Mutating a minibinder against a bacterial archease

The target is a bacterial archease domain-containing protein.

Target sequence: MSHYTFFDHTADIGVEVKGRTAKVLFVNAVEALFDVMIENKTGGKSAKQHKEITVEGTDVVDLLINFLREILYLFNGEKFITVHCEIIQFANKELQVRLTGESFNSNKHLIKTEIKAVTYSGLTVEKVKAGWRARIIFDV

Starting binder, the first baseline: NIEEEYERIYRELFAKAEEYKNTENREAKRLYFLVEQLLADFAHTRDPFFLRRAKAALDELIRVLQ

Predicted starting complex, target first:
């Protein structure tokens, strides 16, 4: 009987994200996520779609990771590419966001990197003199 | 032991990965990606909390597709 199995173990991608406010930090984190995953081809058109999401968390760190995980699910599970985020409400334990995006289209979008998960390992969110800073690890 | 449990959950999930990812049952689809996320959390932290949650989510995934 085998006493071992193989599991997925890939090199991580780390990103440092900044924002003058926590809201801006969250929006910029989504931009970073898609910059890792997607390259846009020139000349394409797409119909914009809108979604609203609510995300809960115990603190700002938990809110950020749960937000990014929902955005990642919308891409991986539903092929929705988030283009713009409007944060409607940013409360201590709840985030409400209106998303504008588009469906993945291989004529218009190229997948650069497949992200499987956003991990708590190494995740930081800090208030700094110039605003906010986060370090985020994407599991690929 | 915890490594054997991780390997069992991983294998069971990925044996039917294409079925789970492409189901029209959105609850099941969300559960698939949740299990994948929780397994990654376990792999990076080795905190048994994430493995217990992964097991629970996998059991629910199987249940909703019955």
């Amino acid at each position: 009987m085998s006493h071992y199995t193989f599991f997925d173990h890939t090199a991580d991608i780390g990103v440092e994200v900044k924002g003058r406010t926590a809201k801006v930090l969250f929006v910029n984190a989504v931009e970073a996520l898609f910059d890792v995953m997607i390259e846009n081809k020139t000349g394409g058109k797409s119909a914009k779609q809108h979604k609203e999401i609510t995300v809960e968390g115990t603190d700002v760190v938990d809110l950020l990771i749960n937000f990014l995980r929902e955005i990642l699910y919308l891409f991986n599970g539903e092929k929705f590419i988030t283009v713009h985020c409007e944060i409607i409400q940013f409360a201590n334990k709840e985030l409400q966001v209106r998303l504008t995006g588009e469906s993945f289209n291989s004529n218009k979008h190229l997948i650069k990197t497949e992200i499987k998960a956003v991990t708590y390992s190494g995740l930081t969110v800090e208030k700094v003199k110039a605003g906010w800073r986060a370090r985020i690890i994407f599991d690929v | 032991n915890i490594e054997e449990e991780y390997e069992r959950i991983y294998r069971e999930l990925f044996a039917k990965a294409e079925e789970y990812k492409n189901t029209e049952n959105r609850e099941a689809k969300r559960l698939y990606f949740l299990v994948e996320q929780l397994l990654a959390d376990f792999a990076h932290t080795r905190d048994p909390f994430f493995l217990r949650r992964a097991k629970a989510a996998l059991d629910e995934l199987i249940r909703v597709l019955q």

All structures and binding outcomes here are computed predictions, not measurements.

Q: Is the binder's A40K variant predicted to bind less well than the baseline?

A: Yes, much weaker binding is predicted. A40, on the binder's second helix, rests against target D139. Lysine could pair with that acid, but no reliable complex emerges, so its length may be hard to accommodate in this setting.

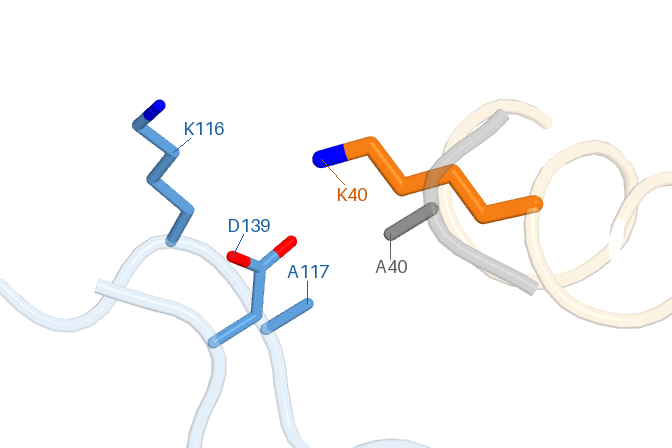
A40K beside target K116, A117 and D139, with the old side chain gray, the new one orange and target residues blue. Dashes in these pictures mark polar contacts in a single prediction; only those that persist from model to model count as bonds in the text.

Q: Is E3A/Y6N/H44Q/R46K expected to keep, gain or lose binding?

A: It is likely to lose a great deal, and its placement is uncertain. Of these binder residues only H44 had steady contacts, lying against target T119 and S121 and hydrogen bonding to D139. That makes H44Q a suspect, though this variant cannot isolate it.

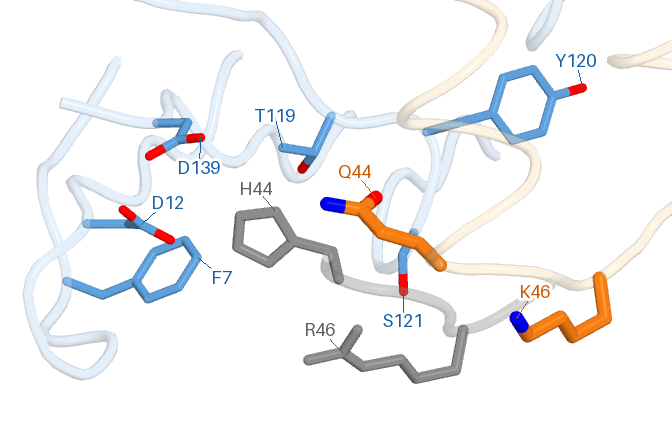
H44Q and R46K near target D12, T119, Y120, S121 and D139.

Q: Could Y6N/K29N/E36M/H44Q give the binder a tighter hold?

A: No, a far looser hold is predicted, with no settled binding mode. Besides changing H44, it shortens binder K29, which reached the backbone of target G77 with a hydrogen bond. Either could matter.

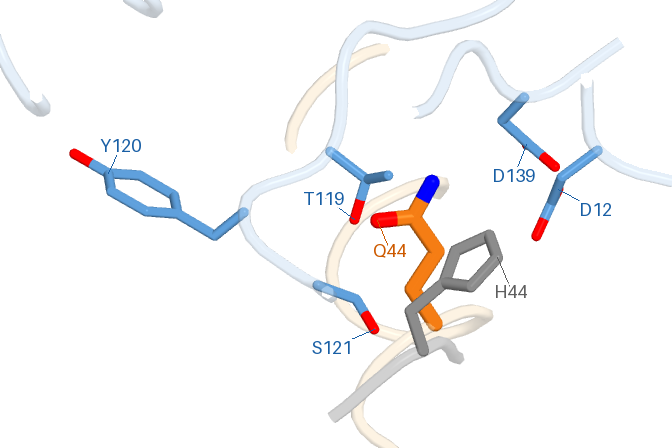
H44Q, overlaid on the baseline pose, with target D12, T119, S121 and D139.

Q: Would R30F be expected to weaken binding?

A: Yes, a severe drop is predicted, and the variant cannot be placed with confidence. Binder R30 forms a salt bridge with target E70 and lies against Y73. Phenylalanine might still meet the tyrosine but offers the acid no partner, a plausible cause.

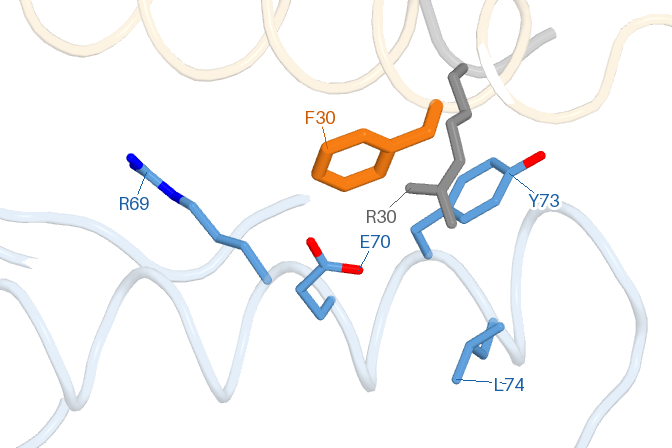
R30F with target R69, E70, Y73 and L74.

Q: Should E36F keep, gain or lose binding?

A: A large loss is likely, with no dependable docking. Binder E36 only grazes target K116, so the contacts explain little. A bulky, uncharged ring may suit that lysine's surroundings poorly.

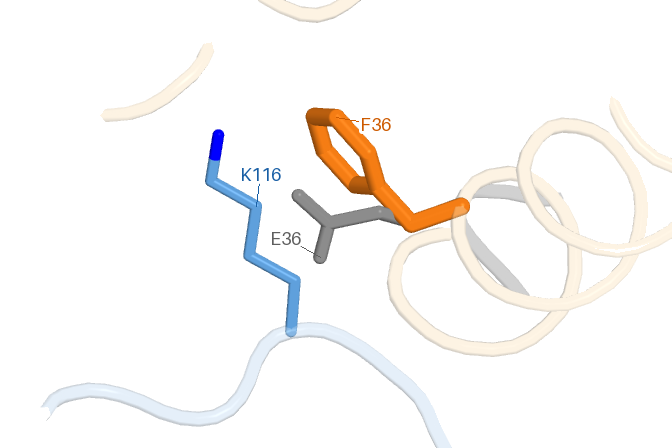
E36F next to target K116.

Q: Could H44Q alone tighten the hold?

A: No, the predicted hold is far looser and the arrangement unclear. Glutamine can hydrogen bond, but apparently does not replace the binder histidine's contact with target D139. This mutation could be enough to account for both earlier variants that contained it.

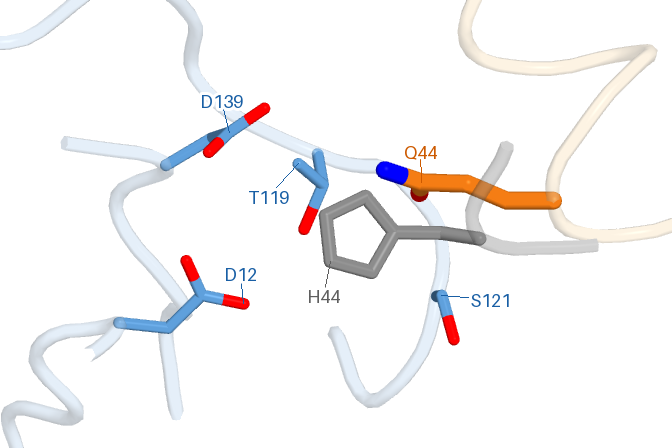
H44Q with target D12, T119, S121 and D139.

Q: Would Q37M be expected to bind less well?

A: Yes, weaker binding is expected. Methionine keeps binder Q37's packing against target R69 and A117, but cannot make its hydrogen bonds to R69 and the V118 backbone. The site seems to need a polar tip as well as bulk.

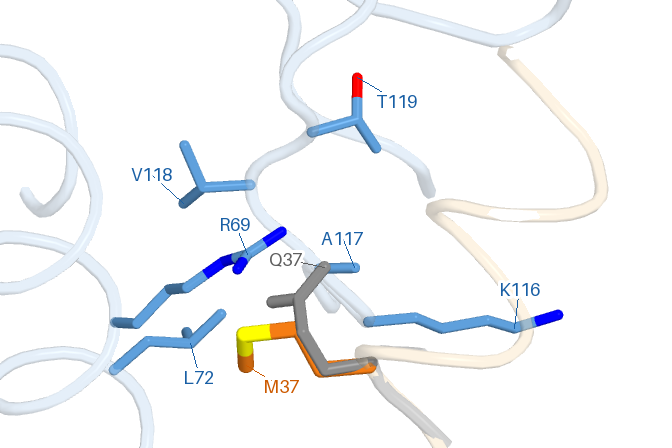
Q37M among target R69, K116, A117 and V118.

Q: Is L38N expected to keep, gain or lose binding?

A: It is likely to gain binding, and becomes the baseline. Binder position 38, on the second helix, has no lasting target contact before or after, so the effect appears indirect. Binder F33 moves from target N76 and G77 toward R69 and L72, while binder Q37 trades its hydrogen bond with R69 for one to the K116 backbone.

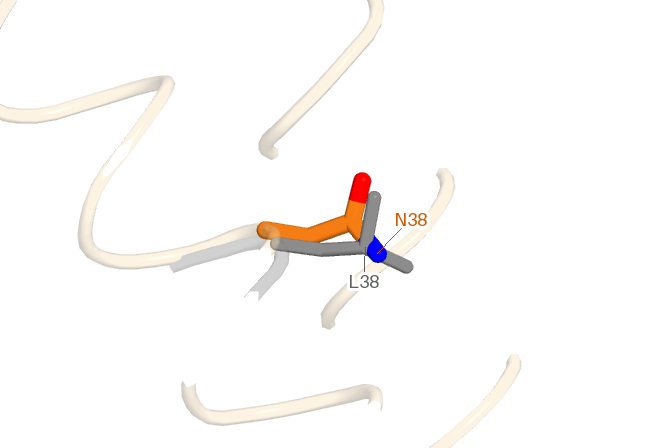
L38N, with no target residue close enough to draw.

Q: Could R26Q give a tighter hold?

A: No, a looser hold is predicted. In this baseline, binder R26 only brushes target Y73 and E78. The glutamine lies against E78, and a backbone hydrogen bond forms with Y73, but the binder shifts. It gains contacts with target T58, D62 and R69, while binder A40 leaves D139 and binder D41 loses its bond to the Y120 backbone. Those losses, or the missing positive charge near E78, may outweigh the gains.

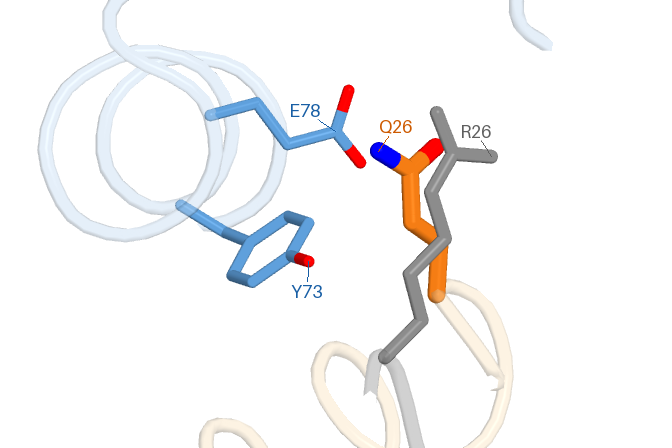
R26Q with target Y73 and E78.

Q: Would H44Q be expected to weaken the L38N baseline?

A: No, comparable binding is predicted, and the baseline stays. Glutamine only skims target T119 and S121, and the binder shifts, giving up the same A40 and D41 contacts while its R26 engages target Y73 and E78. Here H44 had no hydrogen bond to D139, so there was perhaps less to lose.

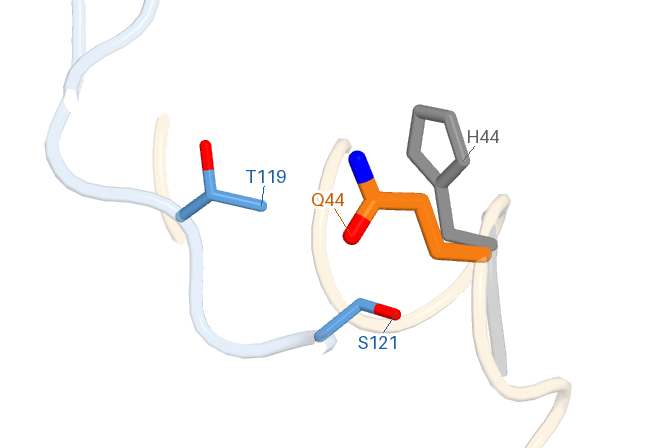
H44Q with target T119 and S121, the old binder overlaid on the new pose.

Q: Should F14K keep, gain or lose binding?

A: A gain is likely, and F14K joins L38N in the baseline. Neither side chain at this position on the binder's first helix contacts the target steadily. Elsewhere, binder Q37 and H44 regain hydrogen bonds to target R69 and D139, and binder T45 meets S121. The contacts do not show how the lysine brings this about.

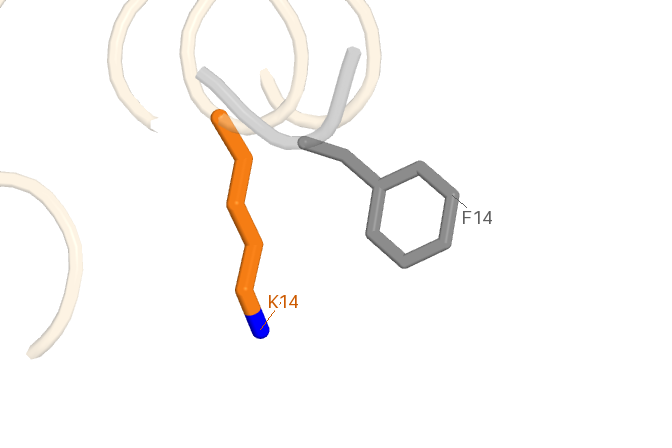
F14K, the old binder overlaid on the new pose, with no target residue close enough to draw.

Q: Could K29R/R30L/F33S/H44I tighten the hold?

A: No, a far looser hold is predicted, with no clear placement. On the binder, leucine cannot keep R30's salt bridge to target E70, serine lacks the ring that covered R69, L72 and Y73, and isoleucine cannot make H44's hydrogen bonds to D12 and D139. Their effects and that of K29R cannot be separated.

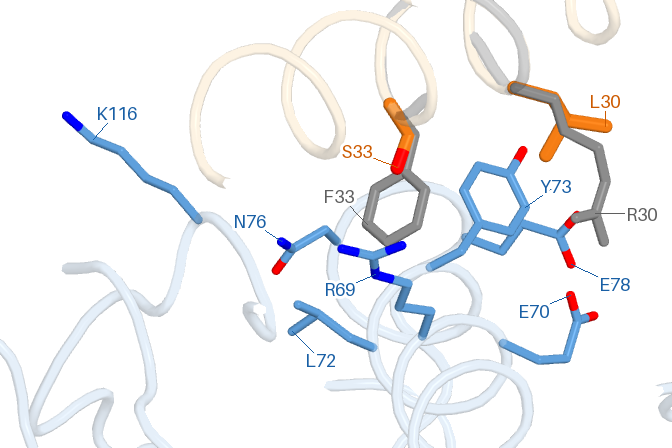
F33S and R30L, overlaid on the baseline pose, with target R69, E70, L72 and Y73.

Q: Would H44Q be expected to weaken the F14K/L38N baseline?

A: Yes, weaker binding is predicted. Binder H44 now bonds to both target D12 and D139, whereas glutamine merely rests on S121. Neighbouring binder residues A40, D41 and T45 also lose contacts, although its R53 gains a salt bridge to target D62. Across the three baselines, histidine seems to matter when it reaches the aspartates.

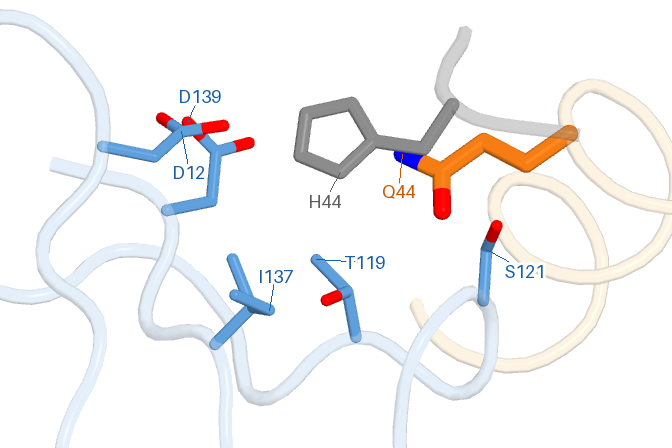
H44Q with target D12, T119, S121 and D139.

Q: Is F33W expected to keep, gain or lose binding?

A: It is likely to lose heavily, and no trustworthy complex results. Binder F33 nestles against target R69, L72 and Y73. Tryptophan is also aromatic, but its double ring is probably too large for that space.

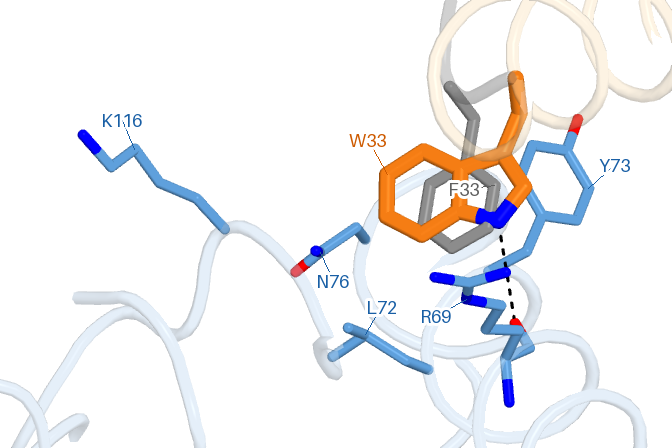
F33W with target R69, L72, Y73 and N76.

Q: Could R30M/F33I/Q37D/T45G give a tighter hold?

A: No, the predicted hold is far looser and its geometry unresolved. The binder gives up its charge opposite target E70, its ring against Y73 and the threonine on S121. Aspartate also lacks the reach and donor group that Q37 brought to the target's K116 and V118 backbone. No single mutation can be blamed.

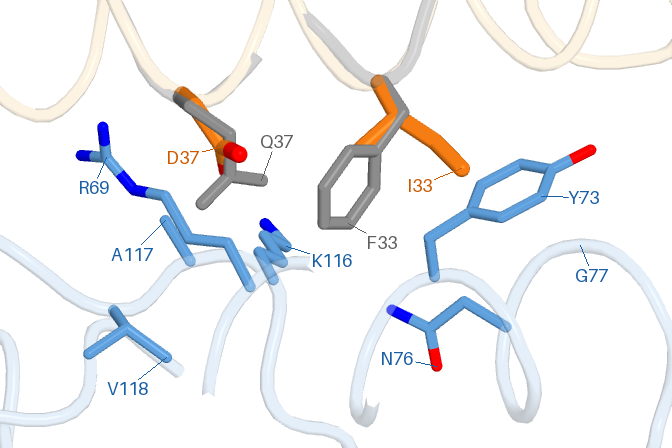
Q37D and F33I, overlaid on the baseline pose, with target R69, Y73, K116, A117 and V118.

Q: Is K29A/E36M/A40K/H44Q predicted to bind less well?

A: Yes, much weaker binding is expected, without a reliable docking. Alanine cannot span binder K29's distance to target Y73 and G77, and both binder residues facing D139 change together. H44Q already hurts this baseline, but the others' shares are unknown.

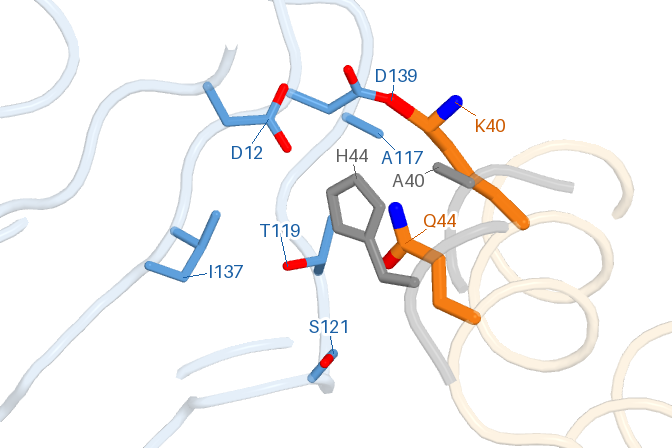
H44Q and A40K with target D12, A117, T119, S121 and D139.

Q: Should A40K alone keep, gain or lose binding on this baseline?

A: It is likely to lose binding. This time the lysine forms a salt bridge with target D139 and lies along A117, and binder R53 pairs with D62. However, binder H44, one helical turn away, loses its contacts with target D12, T119 and S121. The lysine seems to gain its place at the histidine's expense.

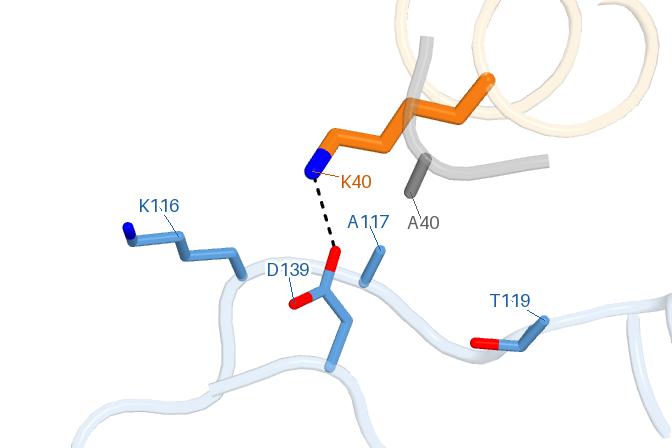
A40K with target K116, A117, T119 and D139.

Q: Could Y6E/Y32R/A40K/A57L tighten the hold?

A: Yes, a tighter hold is predicted, and all four mutations are carried forward. Binder K40 again meets target D139 and A117, and R53 again pairs with D62. Binder F49 reaches target T58 and the R26 backbone bonds to Y73, while H44 keeps only S121 and D41 loses its bond to the Y120 backbone. Positions 6, 32 and 57, one on each binder helix, make no steady target contact. Since A40K alone was unfavorable, one or more of these three presumably helps indirectly.

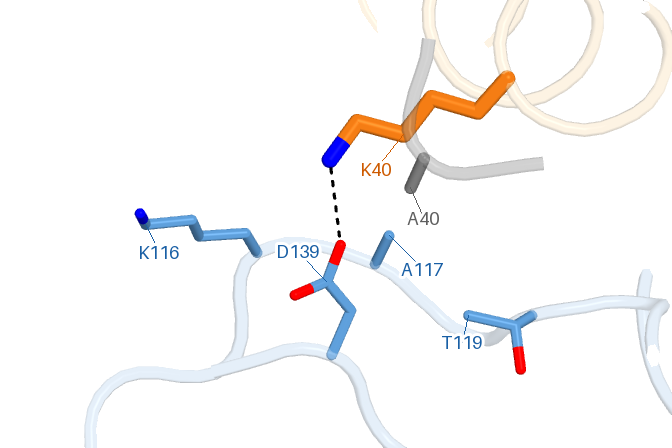
A40K with target K116, A117, T119 and D139.

The best design overall is Y6E/F14K/Y32R/L38N/A40K/A57L, predicted to bind far better than the start, with a confidently modelled interface.

Final sequence: NIEEEEERIYRELKAKAEEYKNTENREAKRLRFLVEQNLKDFAHTRDPFFLRRAKALLDELIRVLQ

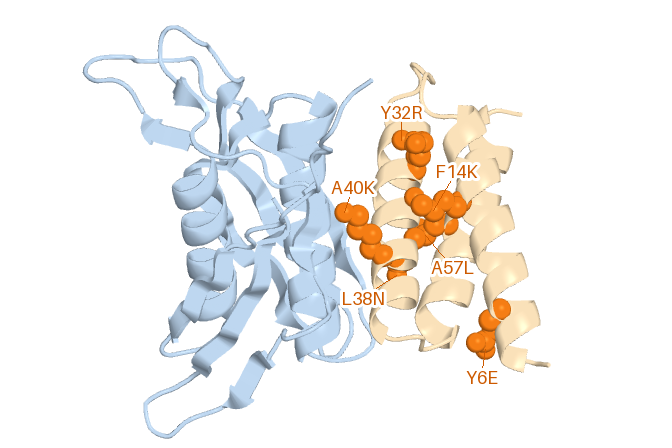
The final complex, with the target pale blue, the binder pale orange and side chains that differ from the start as orange spheres.

Q: What does this target want from a binder?

A: The predictions favor an interface carried by the binder's second helix. They favor arginine at 30 for target E70 and Y73, phenylalanine at 33 against R69, L72 and Y73, and glutamine at 37 to bond with R69 and the K116 and V118 backbone. Arginine at 26 and histidine at 44 are worth keeping, as glutamine improves neither. Binder K29 and D41 supply a bond to the target's G77 backbone and a salt bridge to R69, though neither is tested alone. On the third helix, F49, F50 and R53 add contacts with target T58, Y120 and D62.

The predictions disfavor an aromatic ring at binder positions 30 or 36, a larger ring at 33 and a nonpolar tip at 37. Lysine at 40 pairs with target D139 but is favored only alongside other mutations. Every predicted gain includes a mutation outside the direct contacts, so such positions deserve attention, and a new salt bridge should be weighed against the contacts it displaces.